Student: The target is tyrosine phosphatase-like protein N2 from Microplitis demolitor bracovirus: MQGPMKNTVADFWKVVWQQHSHVIVMLTKIKEGGNEKCHQYWCPYEDNLLVTEEYTIKTLRVTVRPNYIRTFLEITDKTTQRSRKITHFQCLHWPEHSMPSDLAWFIDFIKMTNRVRKAVHEDILGRFQRVF

The starting antibody Fv is: VH: QITLKESGPTLVKPTQTLTLTCTFSGFSLEEFGVGISWIRQPPGKALEWLALIWPADGKANNPSLKSRLTVTKDTSKNQVVLTMTNMDPVDTATYYCARDEWLRGMDYWGQGTLVTVSS VL: DIQMTQSPSSLSTSVGDRVTITCRASQGIYYFLAWYQQKPGKAPKLLIYEASKLASGVASRFSGSGSGTDFTFTISSLQPEDVATYFCQQSVYLPFTFGQGTKLEIK

Predicted starting complex, target first:
């Protein structure tokens, strides 16, 4: 999922909420002076909030690794006060065509993000089954 | 052209509140991964990071200053404001604002403003 | 807080000499280290980011290396205009912290 433009940050979080997304993987490379800019749609520092019209997005914990940053976020619907946990991954390196180690690393990163997404999904289903 | 400039009083009495304004141009605080930090340097001493303000209203203060600091922004004026309460002569320093690029450091600095705290 | 310790605290050497300054972090910061040059009465100038990458417009005689806790800044051939104080800074964990500086002079 590509990062939002300036006028779409609120719409980005609305889609995340409506689609019941629990994992965000950001692969967008920041372009210097370019026409394509991703706006900051979360705060990378713990205990800070981003506030949109319908949601608040709280940064719970940030873990830095050499090739990626994992951020635990909590999105809260302002109207209902219901909250969900979201795991955000920011890739710090783009794979280069001629560098096999970059490609292998990137594949492992994608596998890791998929394992997290699957684990969250299985917990939701188990909880739902218990309620019924 | 990216520029930053600090403005505010150069002389403050002990216990007063210091208010400094950083006026910047050539970039937006809505750009990904770009914020404004405040840093001070007492005469002949090391740099000390004070606070940052980030896109999406993210903020952080150096915990060594125990909530004496408030940082706010006015994106329509391209300004960031630092407020520091209960000034003391030990707070005499040159105060800088700088563009802070996440994980890369502070790539553009203002010229700095010397703030002297004395009776 | 992460303590950043530079060595040496001052250095006097000749034009054309190779200059080496070290910086040690009190805990691992991976490669998220910056180097700054500060001339008397001036604001710091970013020279190196991410331990080894040259900032835009910076002369190629400046370089950096290292990762984890141990970092090195090098001027390959000292020029008269390089008289300044040099600082390292870790750029990853709050509060951001700076080394105490290395004052470089020419004999």
């Amino acid at each position: 999922m590509q990062g939002p433009m300036k006028n779409t940050v609120a719409d980005f979080w609305k889609v995340v909420w409506q689609q019941h997304s629990h994992v965000i993987v950001m692969l967008t490379k920041i372009k210097e002076g370019g026409n394509e800019k991703c706006h900051q749609y979360w705060c990378p520092y713990e205990d800070n909030l981003l506030v949109t019209e319908e949601y608040t997005i709280k940064t719970l914990r940030v873990t830095v690794r050499p090739n990626y940053i994992r951020t635990f976020l909590e999105i809260t619907d302002k109207t209902t006060q219901r909250s969900r946990k979201i795991t955000h991954f920011q890739c710090l390196h783009w794979p280069e065509h001629s560098m096999p180690s970059d490609l292998a690393w990137f594949i492992d990163f994608i596998k890791m993000t998929n394992r997290v997404r699957k684990a969250v999904h299985e917990d939701i289903l188990g909880r739902f089954q218990r309620v019924f | 052209q990216i520029t930053l400039k600090e403005s505010g009083p150069t002389l403050v009495k002990p216990t007063q509140t210091l208010t400094l304004t950083c006026t910047f141009s050539g970039f937006s605080l809505e750009e990904f991964g770009v914020g404004i930090s405040w840093i001070r340097q007492p005469p002949g001493k090391a740099l000390e990071w004070l606070a940052l303000i980030w896109p999406a209203d993210g903020k952080a203060n150096n915990p060594s200053l125990k909530s004496r600091l408030t940082v706010t922004k006015d994106t329509s004026k391209n300004q960031v404001v630092l407020t520091m309460t209960n000034m003391d002569p030990v707070d005499t320093a040159t105060y800088y604002c700088a563009r802070d690029e996440w994980l890369r450091g502070m790539d553009y600095w203002g010229q700095g403003t010397l703030v002297t705290v004395s009776s | 807080d992460i303590q950043m310790t530079q060595s040496p605290s001052s250095l006097s050497t000749s034009v054309g000499d190779r200059v080496t300054i070290t910086c040690r972090a009190s805990q691992g910061i991976y490669y998220f280290l910056a180097w700054y040059q500060q001339k008397p009465g001036k604001a710091p100038k970013l020279l190196i980011y991410e331990a080894s990458k040259l900032a835009s417009g910076v002369a190629s005689r400046f370089s950096g290396s290292g990762s984890g806790t141990d970092f090195t800044f090098t001027i390959s051939s000292l020029q008269p205009e390089d008289v300044a104080t040099y600082f390292c800074q870790q750029s990853v964990y709050l509060p951001f912290t700076f080394g105490q500086g290395t004052k470089l002079e020419i004999k």

Tutor: All structures and outcomes here are a model's predictions, unverified by measurement.

Student: I number each chain sequentially, using H: and L: for the heavy and light chains and no prefix for the target. What is the expected outcome of H:A56F?

Tutor: Binding is likely much impaired. In CDR-H2, H:A56 rests against L50, and with phenylalanine the model finds no reliable placement for the antibody. The ring may be too bulky there. The starting design remains the incumbent.

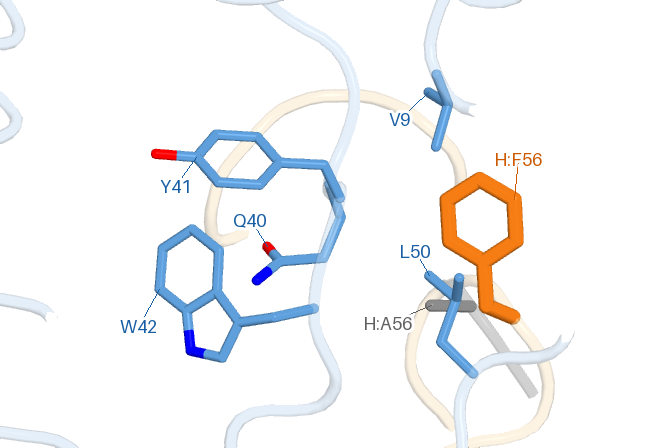
H:A56F is shown near Q40, W42 and L50, with the old side chain gray, the new one orange and target residues blue. Each close-up shows one of several predicted models, with close polar atoms joined by dashes; only those that persist from model to model count as bonds in the text.

Student: Does H:W102H damage binding?

Tutor: It doesn't; predicted binding improves greatly. In CDR-H3, tryptophan touches W42, P44, I69 and Q90, while histidine keeps only P44. The smaller ring may be easier to accommodate, though the contacts don't explain the gain. This becomes the incumbent.

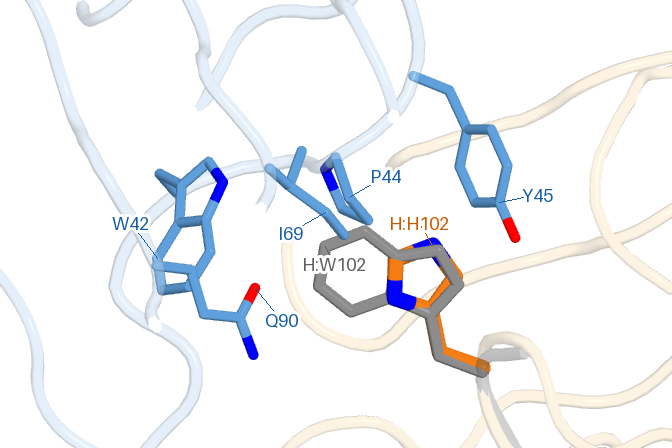
H:W102H is shown with W42, P44, I69 and Q90.

Student: Is binding lost with H:G58T?

Tutor: No, it's predicted to be preserved. The CDR-H2 glycine grazes C43 and N48, while threonine presses against both, plus P44 and Y45. Elsewhere, H:E30 trades K6 and H39 for M1 and Q2. With no net benefit, the incumbent stays.

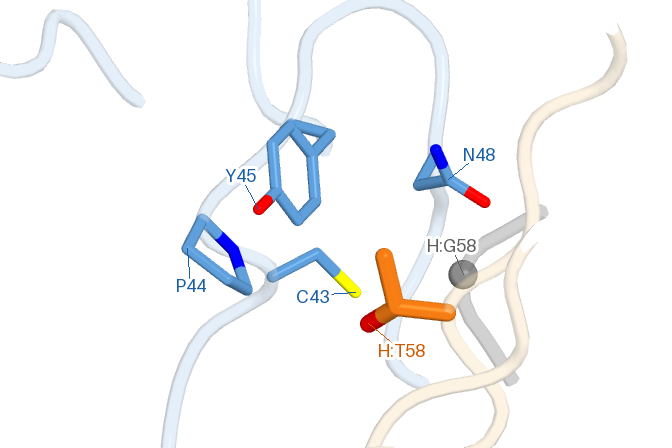
H:G58T is shown with C43, P44, Y45 and N48.

Student: What should I expect from H:G58S/H:H102F/L:Y93R?

Tutor: Binding is likely impaired. H:S58 meets C43 and H:F102 adds Y45 and I69, but L:R93 in CDR-L3 finds no lasting partner, and H:P55 leaves Q40. No single change can be blamed, and the set is dropped.

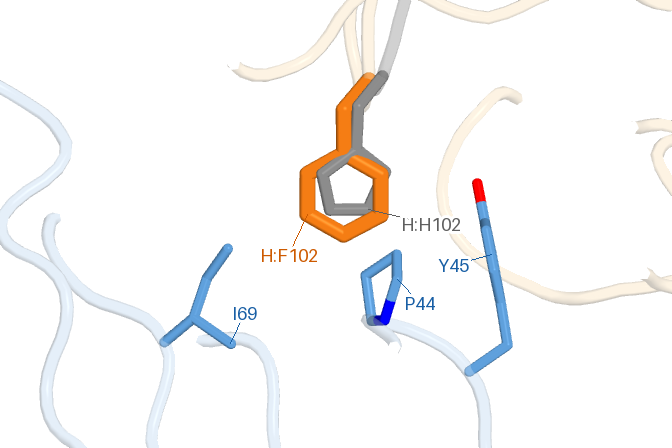
H:H102F is shown with P44, Y45 and I69.

Student: Does H:P55A/H:E101R/L:A55Q hurt binding?

Tutor: It doesn't; modelled binding improves slightly. H:A55 touches Q40 as proline does, and neither H:101 in CDR-H3 nor L:55 in CDR-L2 holds the target before or after. H:F32 gains a backbone hydrogen bond with C38, so the benefit may be indirect. All three changes carry forward.

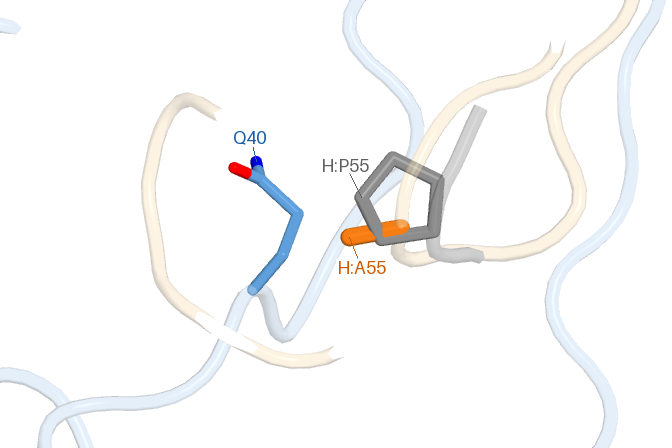
H:P55A is shown with Q40.

Student: Is binding lost with H:E30D/H:G58S/L:S91G/L:Y93R?

Tutor: Yes, predicted binding declines. H:D30 keeps the K6 salt bridge, H:S58 hydrogen-bonds to the L49 backbone, L:G91 brushes Y45 and L:R93 pairs with E46. However, H:W54 leaves Y45, H:A55 leaves Q40 and H:F32 loses its C38 hydrogen bond, which may outweigh the gains. The incumbent stands.

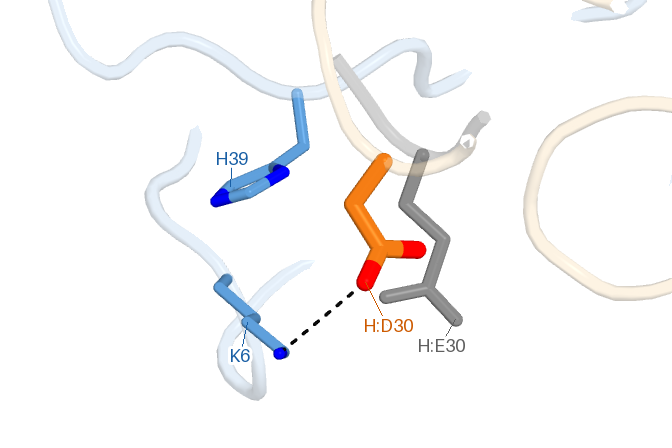
H:E30D is shown with K6 and H39.

Student: How does H:E30D/H:W54Y/H:H102F/L:Y93R compare with the incumbent?

Tutor: Binding is likely comparable. H:D30 still pairs with K6, and H:Y54 in CDR-H2 covers Q40, P44 and Y45 just as tryptophan does. H:F102 adds Y45 and I69, L:R93 stays unengaged, and H:F32 exchanges its hydrogen bond with C38 for one with N35. Nothing is kept.

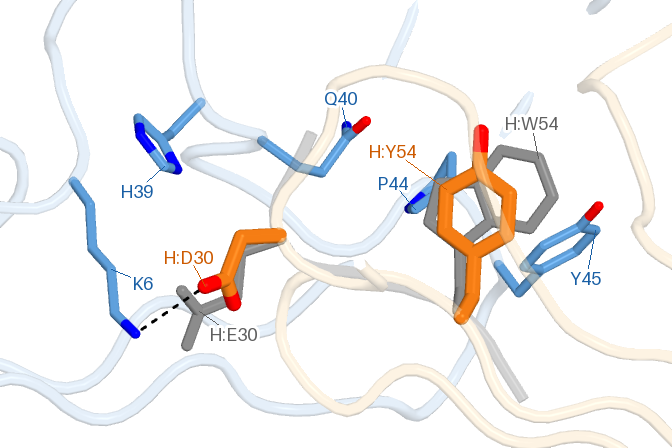
H:E30D/H:W54Y is shown with K6, H39, Q40, P44 and Y45.

Student: Does H:H102F alone damage binding?

Tutor: It does; predicted binding suffers. Phenylalanine reaches beyond P44 to Q40 and Y45, but the antibody shifts. H:G33 loses its hydrogen bond to Q40, H:L52 leaves Y45 and H:W54 leaves P44. Extra contact at one position seems to come at its neighbours' expense, and histidine stays.

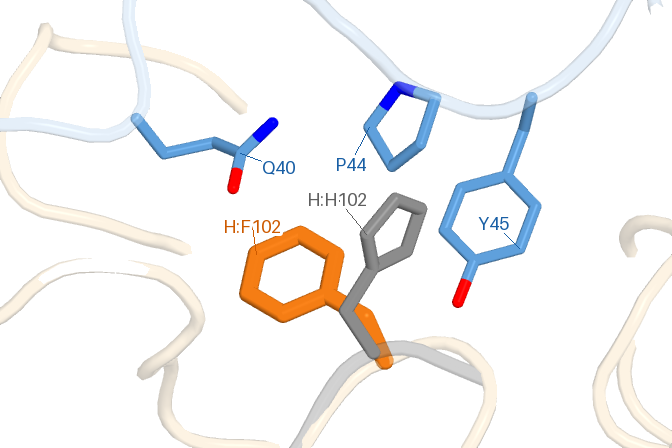
H:H102F is shown with Q40, P44 and Y45, the old binder overlaid on the new pose.

Student: Is binding lost with H:E30Q?

Tutor: No, it's expected to hold. Neutral glutamine in CDR-H1 gives up the K6 salt bridge and the H39 contact but keeps the backbone hydrogen bond with Q40. That suggests the charge is dispensable. The incumbent is unchanged.

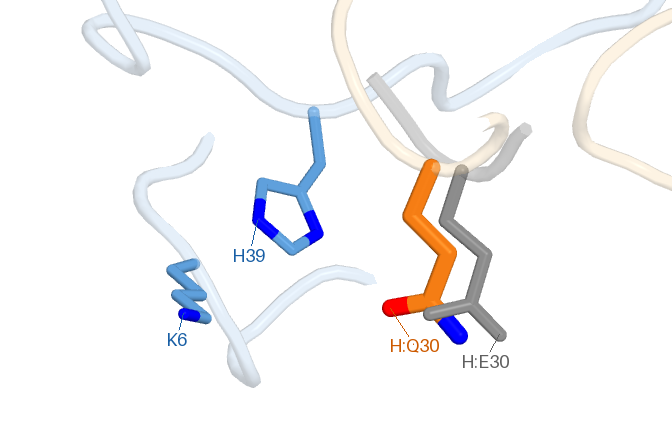
H:E30Q is shown with K6 and H39.

Student: What is the expected outcome of L:F32R?

Tutor: Binding is likely far worse. In CDR-L1, L:F32 lies against the hydrophobic V64 and L92, and arginine leaves no dependable model of the complex. A charged group probably suits this greasy patch poorly. The change is discarded.

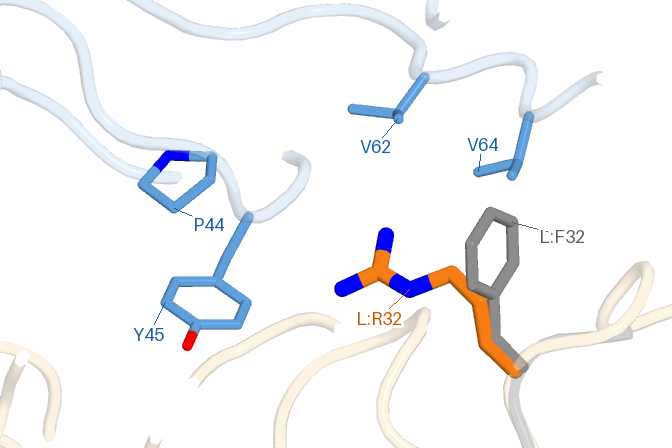
L:F32R is shown with P44, Y45, V62 and V64, the old binder overlaid on the new pose.

Student: Does H:F32V, on the other chain, harm binding?

Tutor: It does; computed binding suffers. Valine keeps this CDR-H1 residue's contacts with M26, C38, Q40 and W42 and adds H39, yet H:W54 loses Q40 and P44, and H:A55 loses Q40. Perhaps the larger ring helps seat the neighbouring loop. Phenylalanine stays.

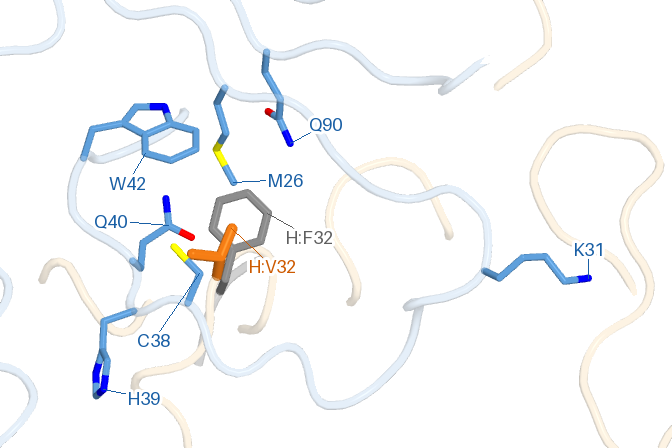
H:F32V is shown with M26, C38, H39, Q40 and W42.

Student: Is binding lost with H:W54Y/H:G58S/H:H102F/L:F32V?

Tutor: No, a slight gain is predicted. H:Y54 keeps P44 and Y45 but not Q40, H:S58 skims L49 and L50, H:F102 adds Y45 and I69, and L:V32 keeps V64 but not L92. The antibody shifts, and H:R99 and H:R101 both form salt bridges with E32. Since H:H102F alone is unfavorable, its effect seems to depend on its companions. All four changes enter the incumbent, with none individually credited.

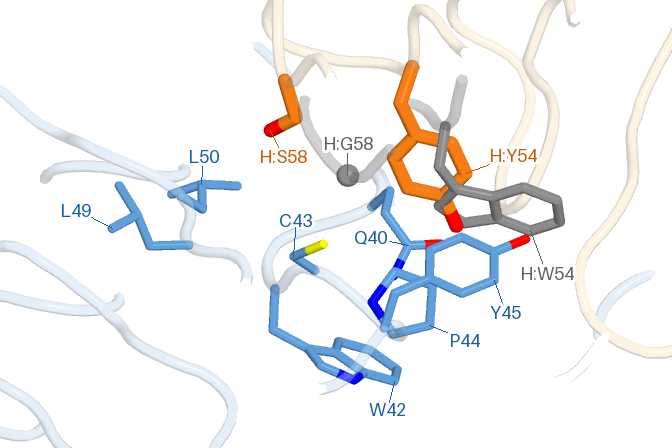
H:W54Y/H:G58S is shown with Q40, P44, Y45, L49 and L50.

Student: How does H:L52M/H:Y54H/H:A60E/H:F102W fare?

Tutor: Binding is likely much impaired. H:M52 and H:W102 keep their predecessors' partners and H:E60 settles against N48, but H:H54 only grazes P44 and Y45, and H:G33 loses its Q40 hydrogen bond. Thinner aromatic cover may contribute, though this step doesn't isolate it. The incumbent stays.

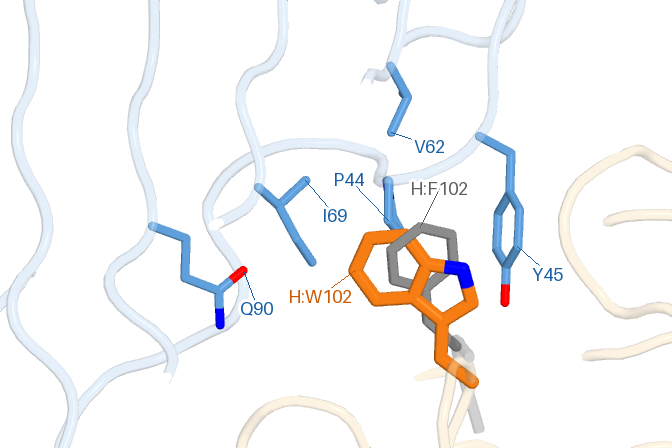
H:F102W is shown with P44, Y45 and I69.

Student: Does L:Y93R by itself damage binding?

Tutor: It doesn't; predicted binding is stable. Tyrosine already touches E46, and arginine adds salt bridges to E46 and D47, while H:L103 leaves I69. Surface charge pairs often yield little because water competes for them, which may apply here. Tyrosine is retained.

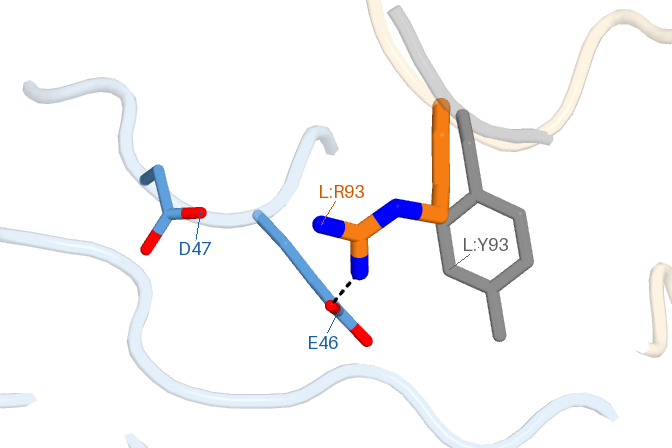
L:Y93R is shown with E46 and D47.

Student: Is binding lost with H:E30S/H:S58A/H:F102Y?

Tutor: Yes, modelled binding declines. H:S30 gains a backbone hydrogen bond with C38, H:A58 meets C43 and L50, and H:Y102 keeps P44, Y45 and I69. But H:F32 loses I30 and H39, and H:R99 loses its E32 salt bridge, which may cost more. These changes are dropped.

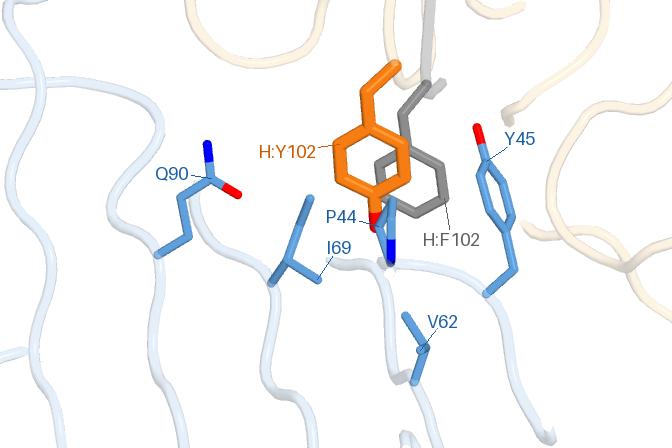
H:F102Y is shown with P44, Y45 and I69.

Student: Which design is best overall?

Tutor: The incumbent, carrying H:W54Y/H:P55A/H:G58S/H:E101R/H:W102F/L:F32V/L:A55Q. It is predicted to bind far better than the start, with moderate confidence in its interface: VH: QITLKESGPTLVKPTQTLTLTCTFSGFSLEEFGVGISWIRQPPGKALEWLALIYAADSKANNPSLKSRLTVTKDTSKNQVVLTMTNMDPVDTATYYCARDRFLRGMDYWGQGTLVTVSS VL: DIQMTQSPSSLSTSVGDRVTITCRASQGIYYVLAWYQQKPGKAPKLLIYEASKLQSGVASRFSGSGSGTDFTFTISSLQPEDVATYFCQQSVYLPFTFGQGTKLEIK

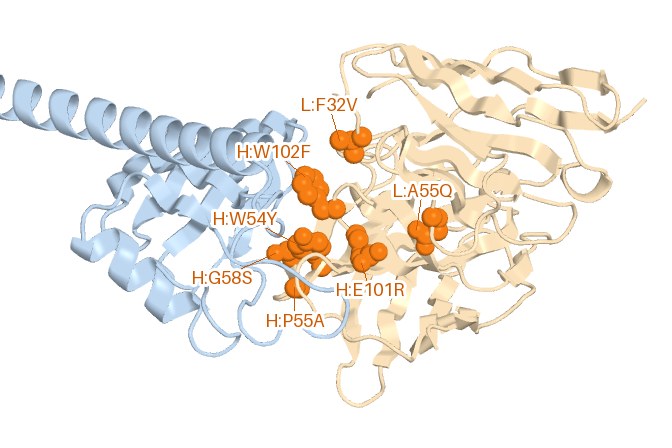
The final complex shows the target in pale blue, the binder in pale orange and the changed side chains as orange spheres.

Student: What does this target want from a binder?

Tutor: The predictions favor well-fitted aromatic and nonpolar side chains. Phenylalanine at H:32 covers the patch around M26, I30 and W42, beside the H:G33 backbone bond to Q40. Tyrosine or tryptophan at H:54 lies over P44 and Y45, with H:L52, L:L94 and L:F96 also meeting Y45. Around V64, the best design places L:Y30, L:Y31, H:L103 and a nonpolar L:32, while its arginines at H:99 and H:101 face E32.

At H:102, histidine is favored over tryptophan and phenylalanine in single changes, and phenylalanine appears in a gain only alongside other changes. The predictions argue against a bulky ring at H:56, arginine at L:32 and shrinking H:32 to valine. They also give little reason to chase salt bridges to K6, E46 or D47, or extra contacts that unseat the loops on Q40, P44 and Y45.